The binder covers a largely helical face of a methylated-DNA-protein-cysteine methyltransferase related protein from Alteromonadales, where basic side chains lie beside aromatic and aliphatic ones. It is an antibody Fv, with a heavy chain (HC) and a light chain (LC). Every structure and outcome here comes from computational prediction, and none from an assay.

Target sequence: MVEKSKAFRIIDVVLRVPKGKVASYGQVADLAGLPGRARFVSRALKQSKHIRPDVSVPWHRIVNAQGKISFATGSDAFELQRQTLLAEGVEVINGRIAMKQYGWVPNLSDIMFDLSY

Starting binder: VH: EVQLVESGGGLVQPGGSLRLSCAASGFDVDYDNMHWVRQAPGKGLEWVASILDIADRTYYADSVKGRFTISADTSKNTAYLQMNSLRAEDTAVYYCARDEFLDFLGNNVYYWGQGTLVTVSS VL: DIQMTQSPSSLSASVGDRVTITCRASQSISKLFAWYQQKPGKAPKLLIYSATKLHSGVPSRFSGSRSGTDFTLTISSLQPEDFATYYCQQSYSGILTFGEGTKVEIK

The predicted pose of the binder on its target:
Amino acid sequence: MVEKSKAFRIIDVVLRVPKGKVASYGQVADLAGLPGRARFVSRALKQSKHIRPDVSVPWHRIVNAQGKISFATGSDAFELQRQTLLAEGVEVINGRIAMKQYGWVPNLSDIMFDLSY
Amino acid sequence: EVQLVESGGGLVQPGGSLRLSCAASGFDVDYDNMHWVRQAPGKGLEWVASILDIADRTYYADSVKGRFTISADTSKNTAYLQMNSLRAEDTAVYYCARDEFLDFLGNNVYYWGQGTLVTVSS
Amino acid sequence: DIQMTQSPSSLSASVGDRVTITCRASQSISKLFAWYQQKPGKAPKLLIYSATKLHSGVPSRFSGSRSGTDFTLTISSLQPEDFATYYCQQSYSGILTFGEGTKVEIK
Repeated sequence: MVEKSKAFRIIDVVLRVPKGKVASYGQVADLAGLPGRARFVSRALKQSKHIRPDVSVPWHRIVNAQGKISFATGSDAFELQRQTLLAEGVEVINGRIAMKQYGWVPNLSDIMFDLSY
Repeated sequence: EVQLVESGGGLVQPGGSLRLSCAASGFDVDYDNMHWVRQAPGKGLEWVASILDIADRTYYADSVKGRFTISADTSKNTAYLQMNSLRAEDTAVYYCARDEFLDFLGNNVYYWGQGTLVTVSS
Repeated sequence: DIQMTQSPSSLSASVGDRVTITCRASQSISKLFAWYQQKPGKAPKLLIYSATKLHSGVPSRFSGSRSGTDFTLTISSLQPEDFATYYCQQSYSGILTFGEGTKVEIK
């Protein structure tokens, strides 16, 4: 069994977030086996094209624990994330997403099996 | 606040070896990407090597492949360039540079050190 | 491999002139592109990042623009302190590729 790098595990978790759902940075860190490393999730997403150049990583589905888009309102990144989420059927109101409605609830047995490799 | 300090340059004979260091300060504890760029006297900037630490990848210019090795020690917040089989054309000021990524779209800026001189001469 | 073709290699201009330097990427690099100024004996200094964004502390007479794979640095009114060599640089690939440089001399 080959141990995946920390950054690869994070991108693999993010790739599992389905269209129409969102996950928090902390949730991604926990599922990647990196509890407390939410800042590392952000760092990995900033470099996702260098970690996994072969796939389109849905970084737009990652928000903070309160469902807030982490980029400044009015920035290019904020507007792109907001528009992409709206196109996936996720409502964004004042930069926030209702986590009760759109929060990803993964099947943990399936995720733990996939993350083993 | 962000500082990069190169060291390890000097005079070396052709075929010799040197190890350059780039000590970084003013960054967070985790290591970001580090790059070496050189400039021969009177010439332009030439990229030499990169370590994308978060991606576990290294890259080298064709002119240095097999002779130079880039590495990093996160406990010392320091990147290295091991230079073997040095040639006269490797004579240059060697700069280290480090990324700061601004968003998830790949936008970044680079911070630069002041450079260390390597002279390869008989 | 991405190639950055920069022109001209050198130019001479008078104080107050509008100066334009161009750089062409051999493939699409989006806006992942920077302009640097370098004076003798000094490290390169960032002027423009993300193709068009002025770095902090850089005078507003410097501007950058992009059209497809063509990138332009403009100095709207050349000043004596702008005597330097200018380099373009791509960051799309994760490594740094530079143009050949443009030496700007003040008449």

Numbering is sequential along each chain and follows no antibody scheme. Binder residues are marked HC or LC, and unmarked residues are the target's. At the start, HC CDR1 faces Arg37, Arg39, Arg43 and Gln47, HC CDR2 lies against residues including Phe40, His50 and Ile51, and HC CDR3 reaches Leu45, Trp59 and Phe71. Each variant is compared with the parent sequence, meaning the best design up to that point.

## Variant 1: HC position 30

Consider HC p.Asp30Tyr, in CDR1, which is predicted to hurt binding. HC Asp30 forms a salt bridge with Arg37 and a backbone hydrogen bond with Arg43, whereas tyrosine holds no lasting contact. Removing a negative charge beside these arginines probably costs more than HC Phe101 gains by newly touching His50.

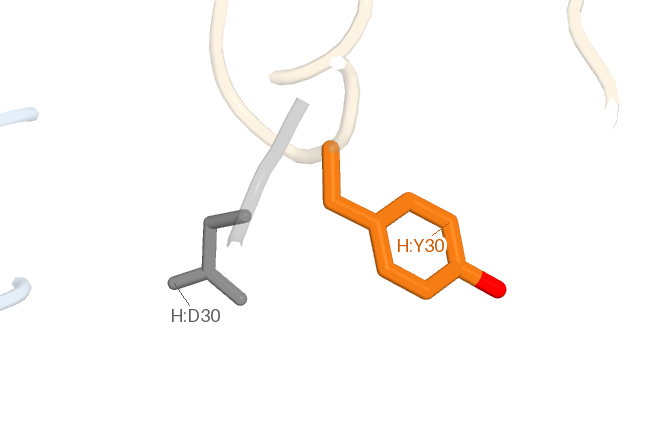
HC p.Asp30Tyr with the old binder laid onto the new pose and no target residue near enough to draw; in all close-ups the old side chain is gray, the new one orange and target residues blue. These views use one predicted model apiece and draw its polar contacts as dashes; a bond that most other predictions lack is treated as absent in the text.

## Variant 2: LC position 93

In the calculations, LC p.Ser93Glu appears to compromise binding. Both side chains only graze His50 from CDR3, so the added charge finds no salt bridge. The cost may be indirect: although some contacts form elsewhere, HC Leu52, HC Ile54 and HC Ala55 lose their packing against His50, Gln47 and Ile51, respectively.

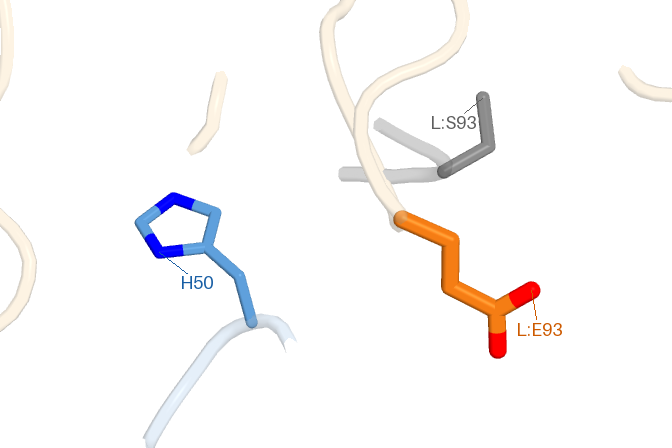
LC p.Ser93Glu beside His50, with the old binder laid onto the new pose.

## Variant 3: HC position 103

According to the model, HC p.Asp103Thr probably lowers affinity a great deal. The CDR3 aspartate only brushes Lys46, Phe71 and Ala77, yet with threonine the complex cannot be modelled reliably. Such light contacts do not explain the loss. The aspartate may supply useful charge or help shape the loop.

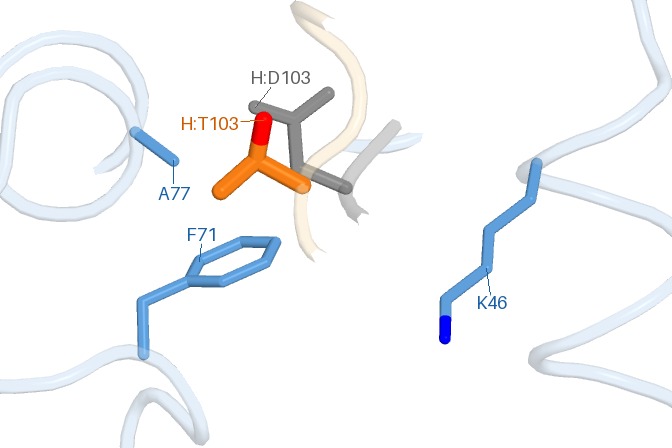
HC p.Asp103Thr with Lys46, Phe71 and Ala77.

## Variant 4: HC position 105

Following HC p.Leu105Gly, the complex is predicted to be less stable. The CDR3 leucine rests against Trp59, Ala77 and Leu80, and glycine has no side chain to cover this nonpolar patch. HC Phe104 also leaves Ser42, and HC Ala55 leaves Ile51. Lost hydrophobic burial and a looser loop are both plausible causes.

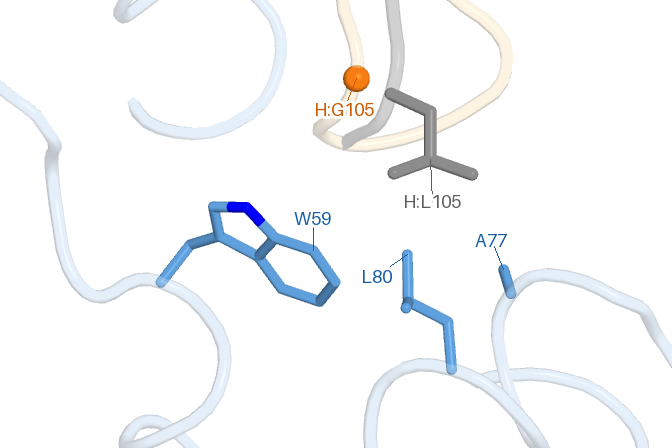
HC p.Leu105Gly with Trp59, Ala77 and Leu80.

## Variant 5: HC positions 55 and 101

By the model's reckoning, the variant with HC p.Ala55Phe and HC p.Phe101Met is a far weaker binder than the parent sequence. Beforehand, HC Ala55 in CDR2 touches Ile51, and HC Phe101 in CDR3 lies on Lys46 and Gln47. Afterwards, no dependable binding geometry emerges. Crowding at Ile51 or loss of a flat aromatic face could be responsible, but the edits are not tested separately.

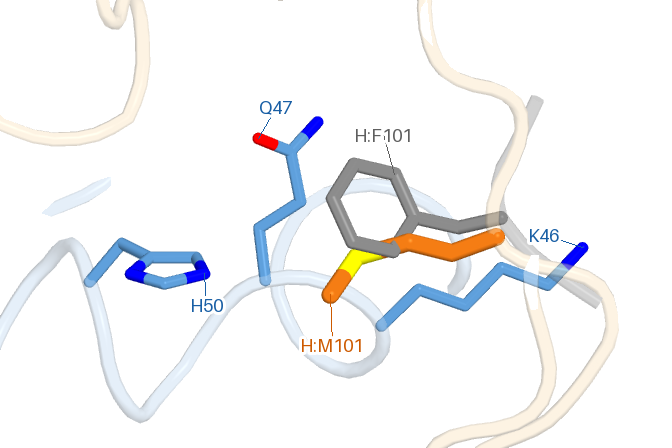
HC p.Phe101Met with Lys46, Gln47 and His50, the variant laid onto the earlier design's pose.

## Variant 6: HC positions 31 and 52

The binder with HC p.Tyr31Phe and HC p.Leu52Asn is predicted to fall far short of the parent sequence. HC Tyr31 in CDR1 scarcely meets Arg43, while HC Leu52 in CDR2 leans on His50. The edits remove a hydroxyl from the first and make the second polar. The model cannot place this variant with confidence, and neither edit can be singled out.

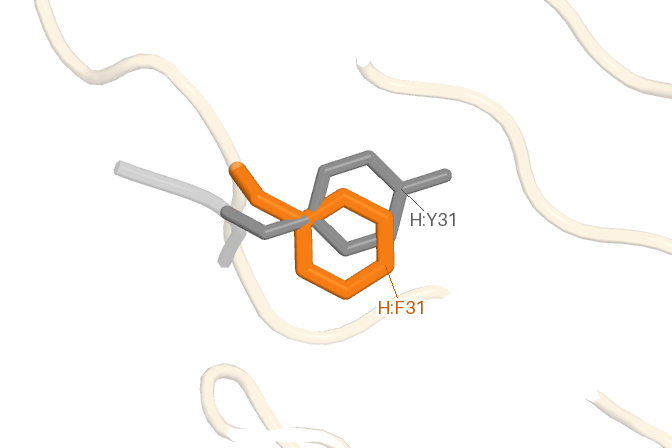
HC p.Tyr31Phe, the variant laid onto the earlier design's pose, with no target residue near enough to draw.

## Variant 7: HC position 33

Consider next HC p.Asn33Pro, which is predicted to help binding. Asparagine hydrogen-bonds to Gln47, whereas proline packs against it. HC Tyr31 gains a backbone hydrogen bond with Gln47, HC Ile54 pairs its backbone with that of Ala7, and HC Asp56 reaches Ser5, although CDR2 gives up some contacts with Gln47 and His50. Proline restricts backbone rotation and may hold CDR1 in a shape that suits this surface. The edit enters the parent sequence.

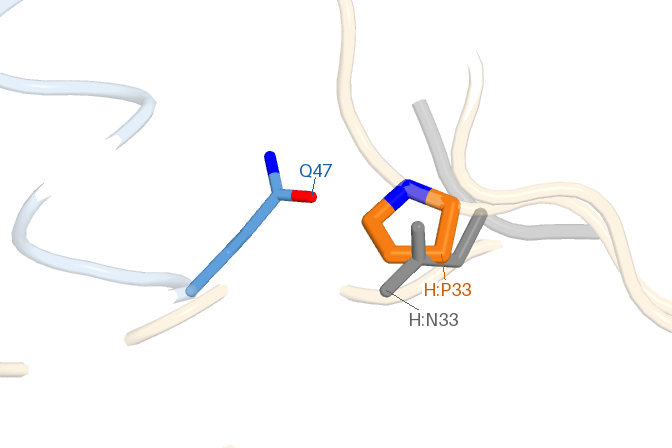
HC p.Asn33Pro with Gln47.

## Variant 8: HC position 31

In the calculations, HC p.Tyr31Glu appears to boost binding. The tyrosine now lies on Phe40 and makes its backbone hydrogen bond with Gln47. Glutamate preserves both contacts, and also packs against Arg39 and Arg43 and forms a salt bridge with each. A flexible acid able to reach two arginines probably suits this basic helix better than a neutral ring. The edit is carried forward.

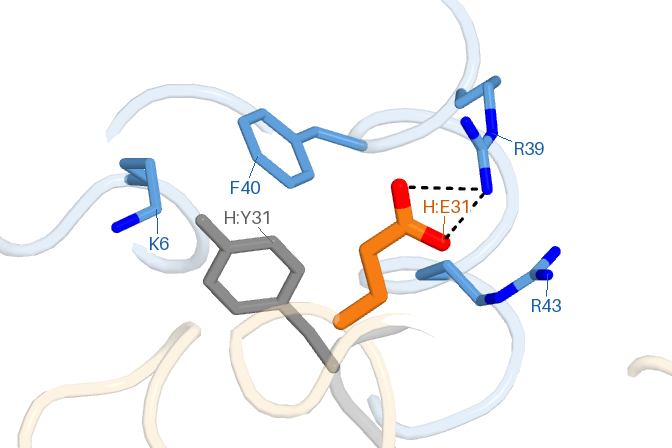
HC p.Tyr31Glu with Lys6, Arg39, Phe40 and Arg43.

## Variant 9: LC position 32

According to the model, LC p.Leu32Ser probably leaves affinity about the same. Neither residue at this CDR1 position makes lasting contact with the target, which may explain why a smaller, polar side chain is tolerated. The parent sequence keeps its leucine.

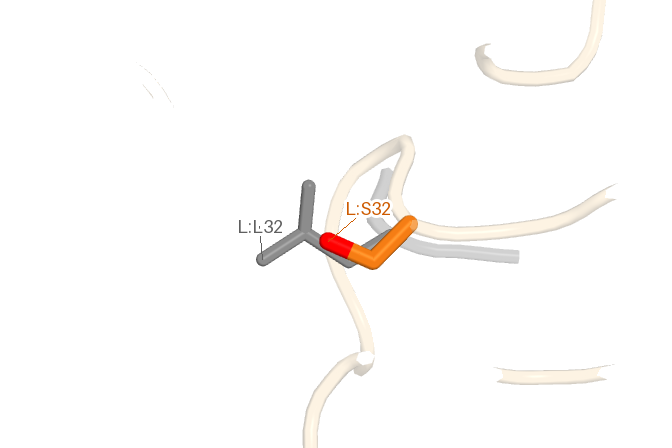
LC p.Leu32Ser, with no target residue near enough to draw.

## Variant 10: HC position 104 and LC position 33

Following HC p.Phe104Pro and LC p.Phe33Leu, the complex is predicted to be more stable. Proline meets the same residues as the CDR3 phenylalanine: Leu45, Lys46, Trp59 and Phe71. Its neighbours gain contacts, HC Asp103 with Ala77 and HC Leu105 with Asp76, while HC Asp30 leaves Phe40 and HC Ile54 leaves Lys6. A compact, rigid ring may seat the loop better. LC position 33, in CDR1, holds no target contact in either form, but could act through the antibody's own packing. The gain belongs to the pair, and both edits are kept.

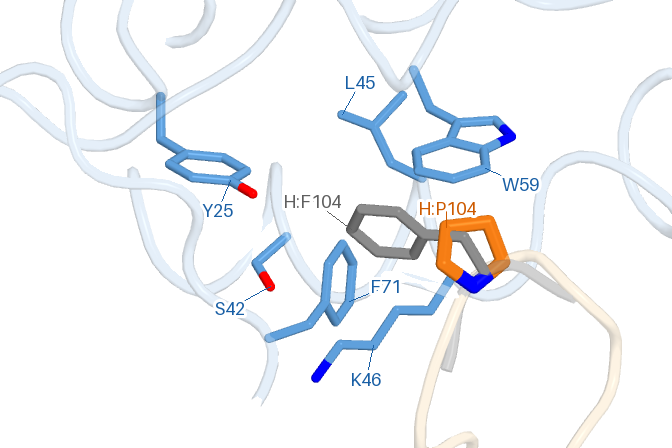
HC p.Phe104Pro with Tyr25, Ser42, Leu45, Lys46, Trp59 and Phe71.

## Variant 11: HC position 110

By the model's reckoning, the HC p.Tyr110Phe variant binds about as well as the parent sequence. This CDR3 position has no persistent target contact with or without its hydroxyl. HC Asp30 regains its contact with Phe40 to no evident benefit, and the edit is not retained.

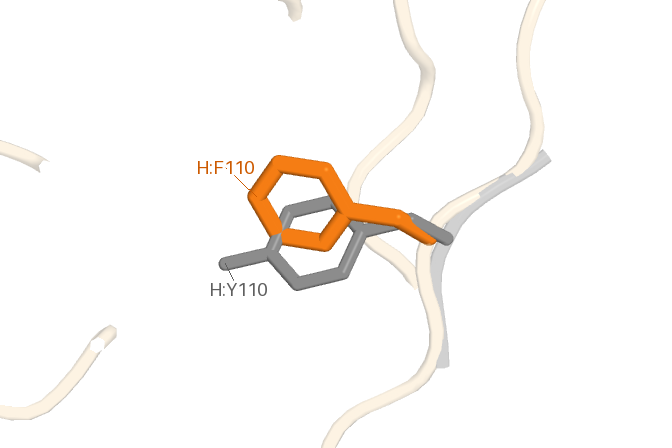
HC p.Tyr110Phe, with no target residue near enough to draw.

## Variant 12: HC positions 103 and 105

The binder with HC p.Asp103Glu and HC p.Leu105Met is predicted to underperform the parent sequence by a wide margin. The aspartate's packing on Phe71 and Ala77 gives way to a backbone hydrogen bond with Lys46. Methionine keeps the leucine's contact with Trp59 but not those with Asp76 and Ala77, and HC Pro104 leaves Leu45. Both edits are chemically conservative, so their joint cost suggests that this loop depends on precise shape.

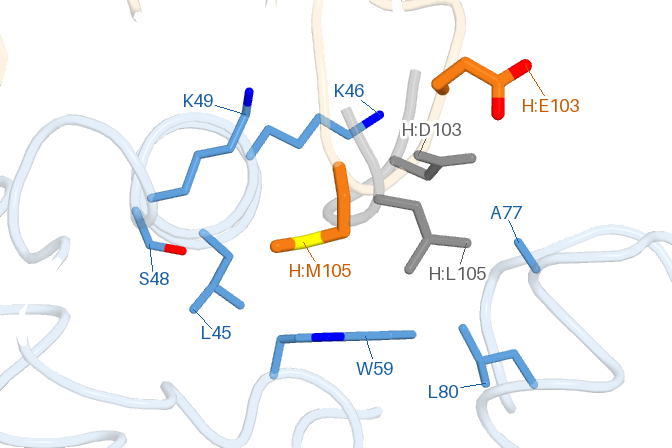
HC p.Asp103Glu and HC p.Leu105Met with Leu45, Lys46, Ser48, Lys49, Trp59, Ala77 and Leu80.

## Variant 13: HC positions 33 and 104

Consider HC p.Pro33Glu with HC p.Pro104Ile, a pair predicted to hurt binding severely. HC Glu33 loses the proline's contact with Gln47 and only skims His50, while HC Ile104 retains Leu45, Lys46, Trp59 and Phe71. Among other rearrangements, HC Ile54 comes away from Arg43 and Ala44. Removing both prolines may relax two loops at once, but the share of each is unknown.

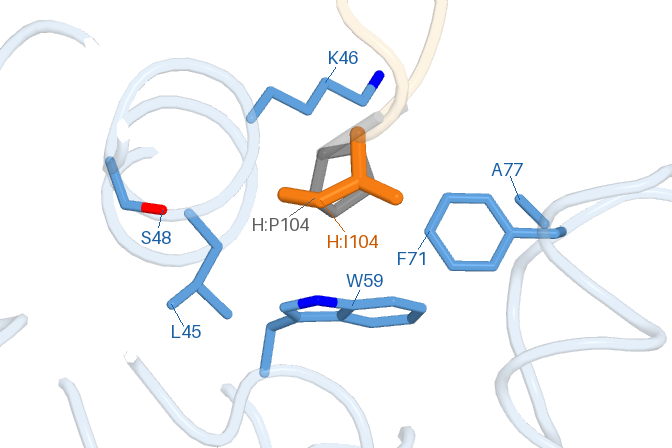
HC p.Pro104Ile with Leu45, Lys46, Ser48, Trp59, Phe71 and Ala77.

## Variant 14: HC positions 31 and 104

In the calculations, HC p.Glu31Asp with HC p.Pro104Phe appears to compromise binding heavily. Aspartate, one methylene shorter, keeps the salt bridge with Arg39 but loses the bridge with Arg43 and the contact with Phe40. The restored phenylalanine adds Tyr25 and Ser42 to the proline's contacts, while HC Asp103 leaves Ala77. Shorter reach in CDR1, greater bulk in CDR3, or both may account for the loss.

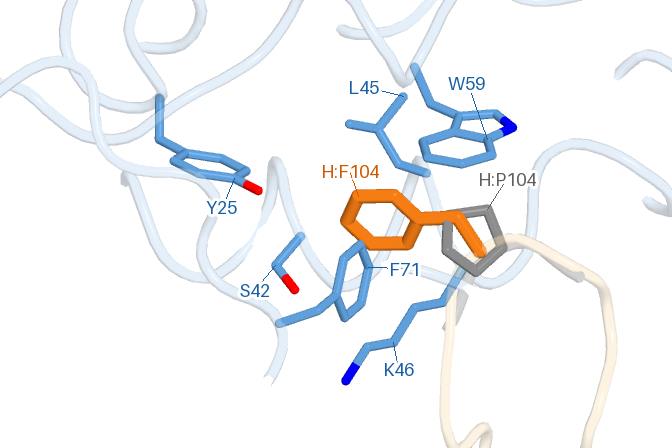
HC p.Pro104Phe with Tyr25, Ser42, Leu45, Lys46, Trp59 and Phe71.

## Variant 15: HC position 57 and LC position 92

According to the model, HC p.Arg57Gly with LC p.Tyr92Phe probably lowers affinity sharply. The CDR2 arginine lies against Phe8 and hydrogen-bonds to the backbone of His50 and Ile51. Glycine does neither, and HC Ile54 loses its backbone pairing with Ala7. LC position 92, in CDR3, just grazes His50 with either ring. The contacts make the arginine's removal the likelier cause, although no variant isolates it.

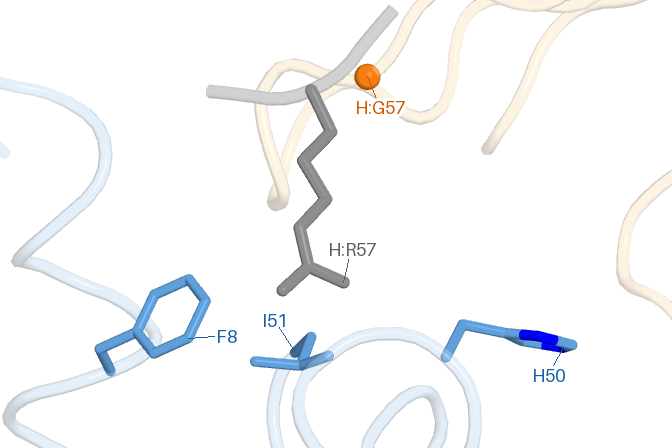
HC p.Arg57Gly with Phe8, His50 and Ile51.

## Variant 16: HC position 32

Following HC p.Asp32Gln, the complex is predicted to be much less stable. The CDR1 aspartate forms a salt bridge with Arg43, whereas neutral glutamine only brushes Lys46 and Gln47. The binder shifts on the target, breaking the bridges from HC Asp28 to Arg39 and from HC Glu31 to Arg43. HC Asp30 picks up Arg43 without making good the loss. HC Asp32 therefore seems to keep the acidic loop aligned with the arginines.

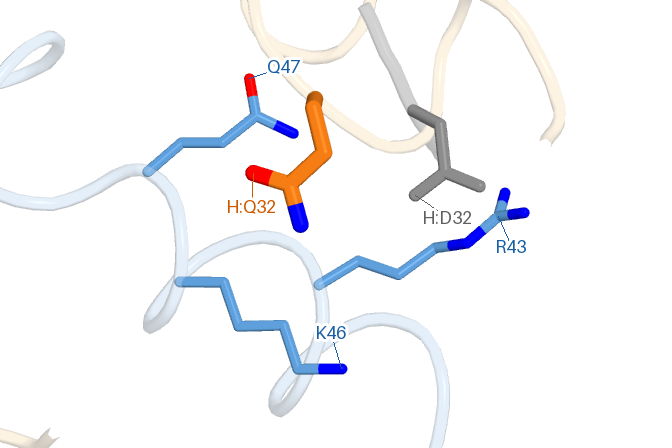
HC p.Asp32Gln with Arg43, Lys46 and Gln47.

## Variant 17: HC position 104

By the model's reckoning, the HC p.Pro104Tyr variant is a weaker binder than the parent sequence. Tyrosine keeps the proline's four partners and adds a hydrogen bond to Tyr25, while HC Arg57 loses its bond to the His50 backbone. This lone edit shows that proline is preferred to tyrosine here, perhaps because loop shape matters more than an extra contact.

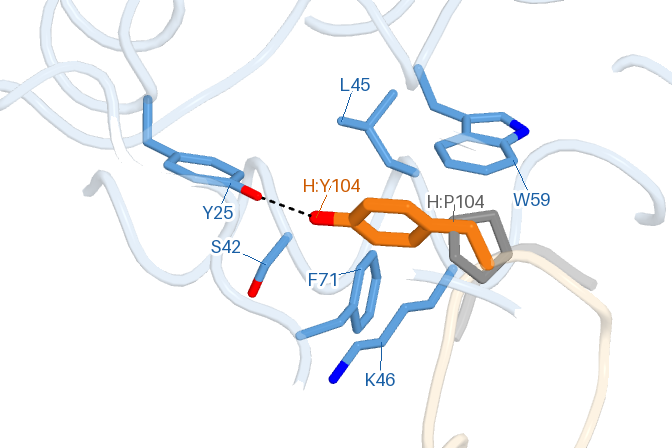
HC p.Pro104Tyr with Tyr25, Ser42, Leu45, Lys46, Trp59 and Phe71.

## The resulting design

The best design overall is variant 10, which carries HC p.Tyr31Glu, HC p.Asn33Pro, HC p.Phe104Pro and LC p.Phe33Leu. It is predicted to bind far better than the starting antibody, and its interface is modelled with confidence.

Final binder: VH: EVQLVESGGGLVQPGGSLRLSCAASGFDVDEDPMHWVRQAPGKGLEWVASILDIADRTYYADSVKGRFTISADTSKNTAYLQMNSLRAEDTAVYYCARDEFLDPLGNNVYYWGQGTLVTVSS VL: DIQMTQSPSSLSASVGDRVTITCRASQSISKLLAWYQQKPGKAPKLLIYSATKLHSGVPSRFSGSRSGTDFTLTISSLQPEDFATYYCQQSYSGILTFGEGTKVEIK

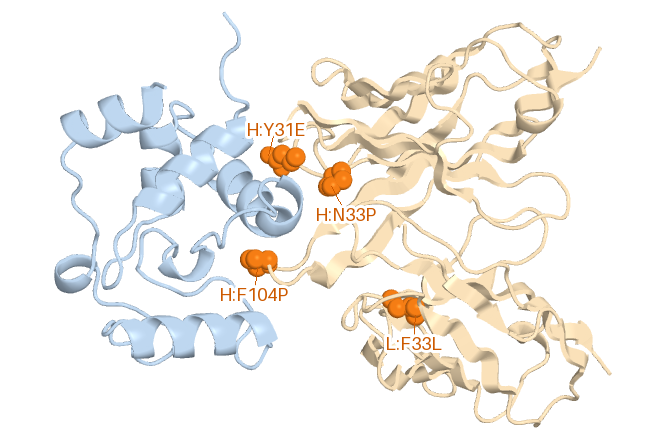
The whole final complex, with the target pale blue, the binder pale orange and side chains that differ from the start as orange spheres.

## What the predictions favor

Against Arg39 and Arg43, the predictions favor an acidic CDR1: HC Asp28 pairs with the first, HC Asp32 with the second, and HC Glu31 is long enough to reach both. HC Pro33 follows them and rests on Gln47. In CDR2, nonpolar HC Ile54 covers Ala7, Phe40 and Ala44, small HC Ala55 meets Ile51, and HC Arg57 donates hydrogen bonds to the target backbone.

In CDR3, the favored arrangement is aromatic HC Phe101 over Lys46, Gln47 and His50, followed by short, acidic HC Asp103, compact HC Pro104 and hydrophobic HC Leu105 around Trp59, Phe71 and Ala77. The light chain touches little, though LC Lys31 forms a salt bridge with Asp76. Support for HC positions 55, 57 and 101 rests on contacts and paired edits alone.

The predictions argue against replacing the acids at HC positions 30, 32 and 103 with neutral residues, stripping the side chain from HC position 105, placing tyrosine at HC position 104, or adding an acid at LC position 93. They favor well-placed charge and close-fitting, probably rigid loops over larger side chains that merely touch more of the target.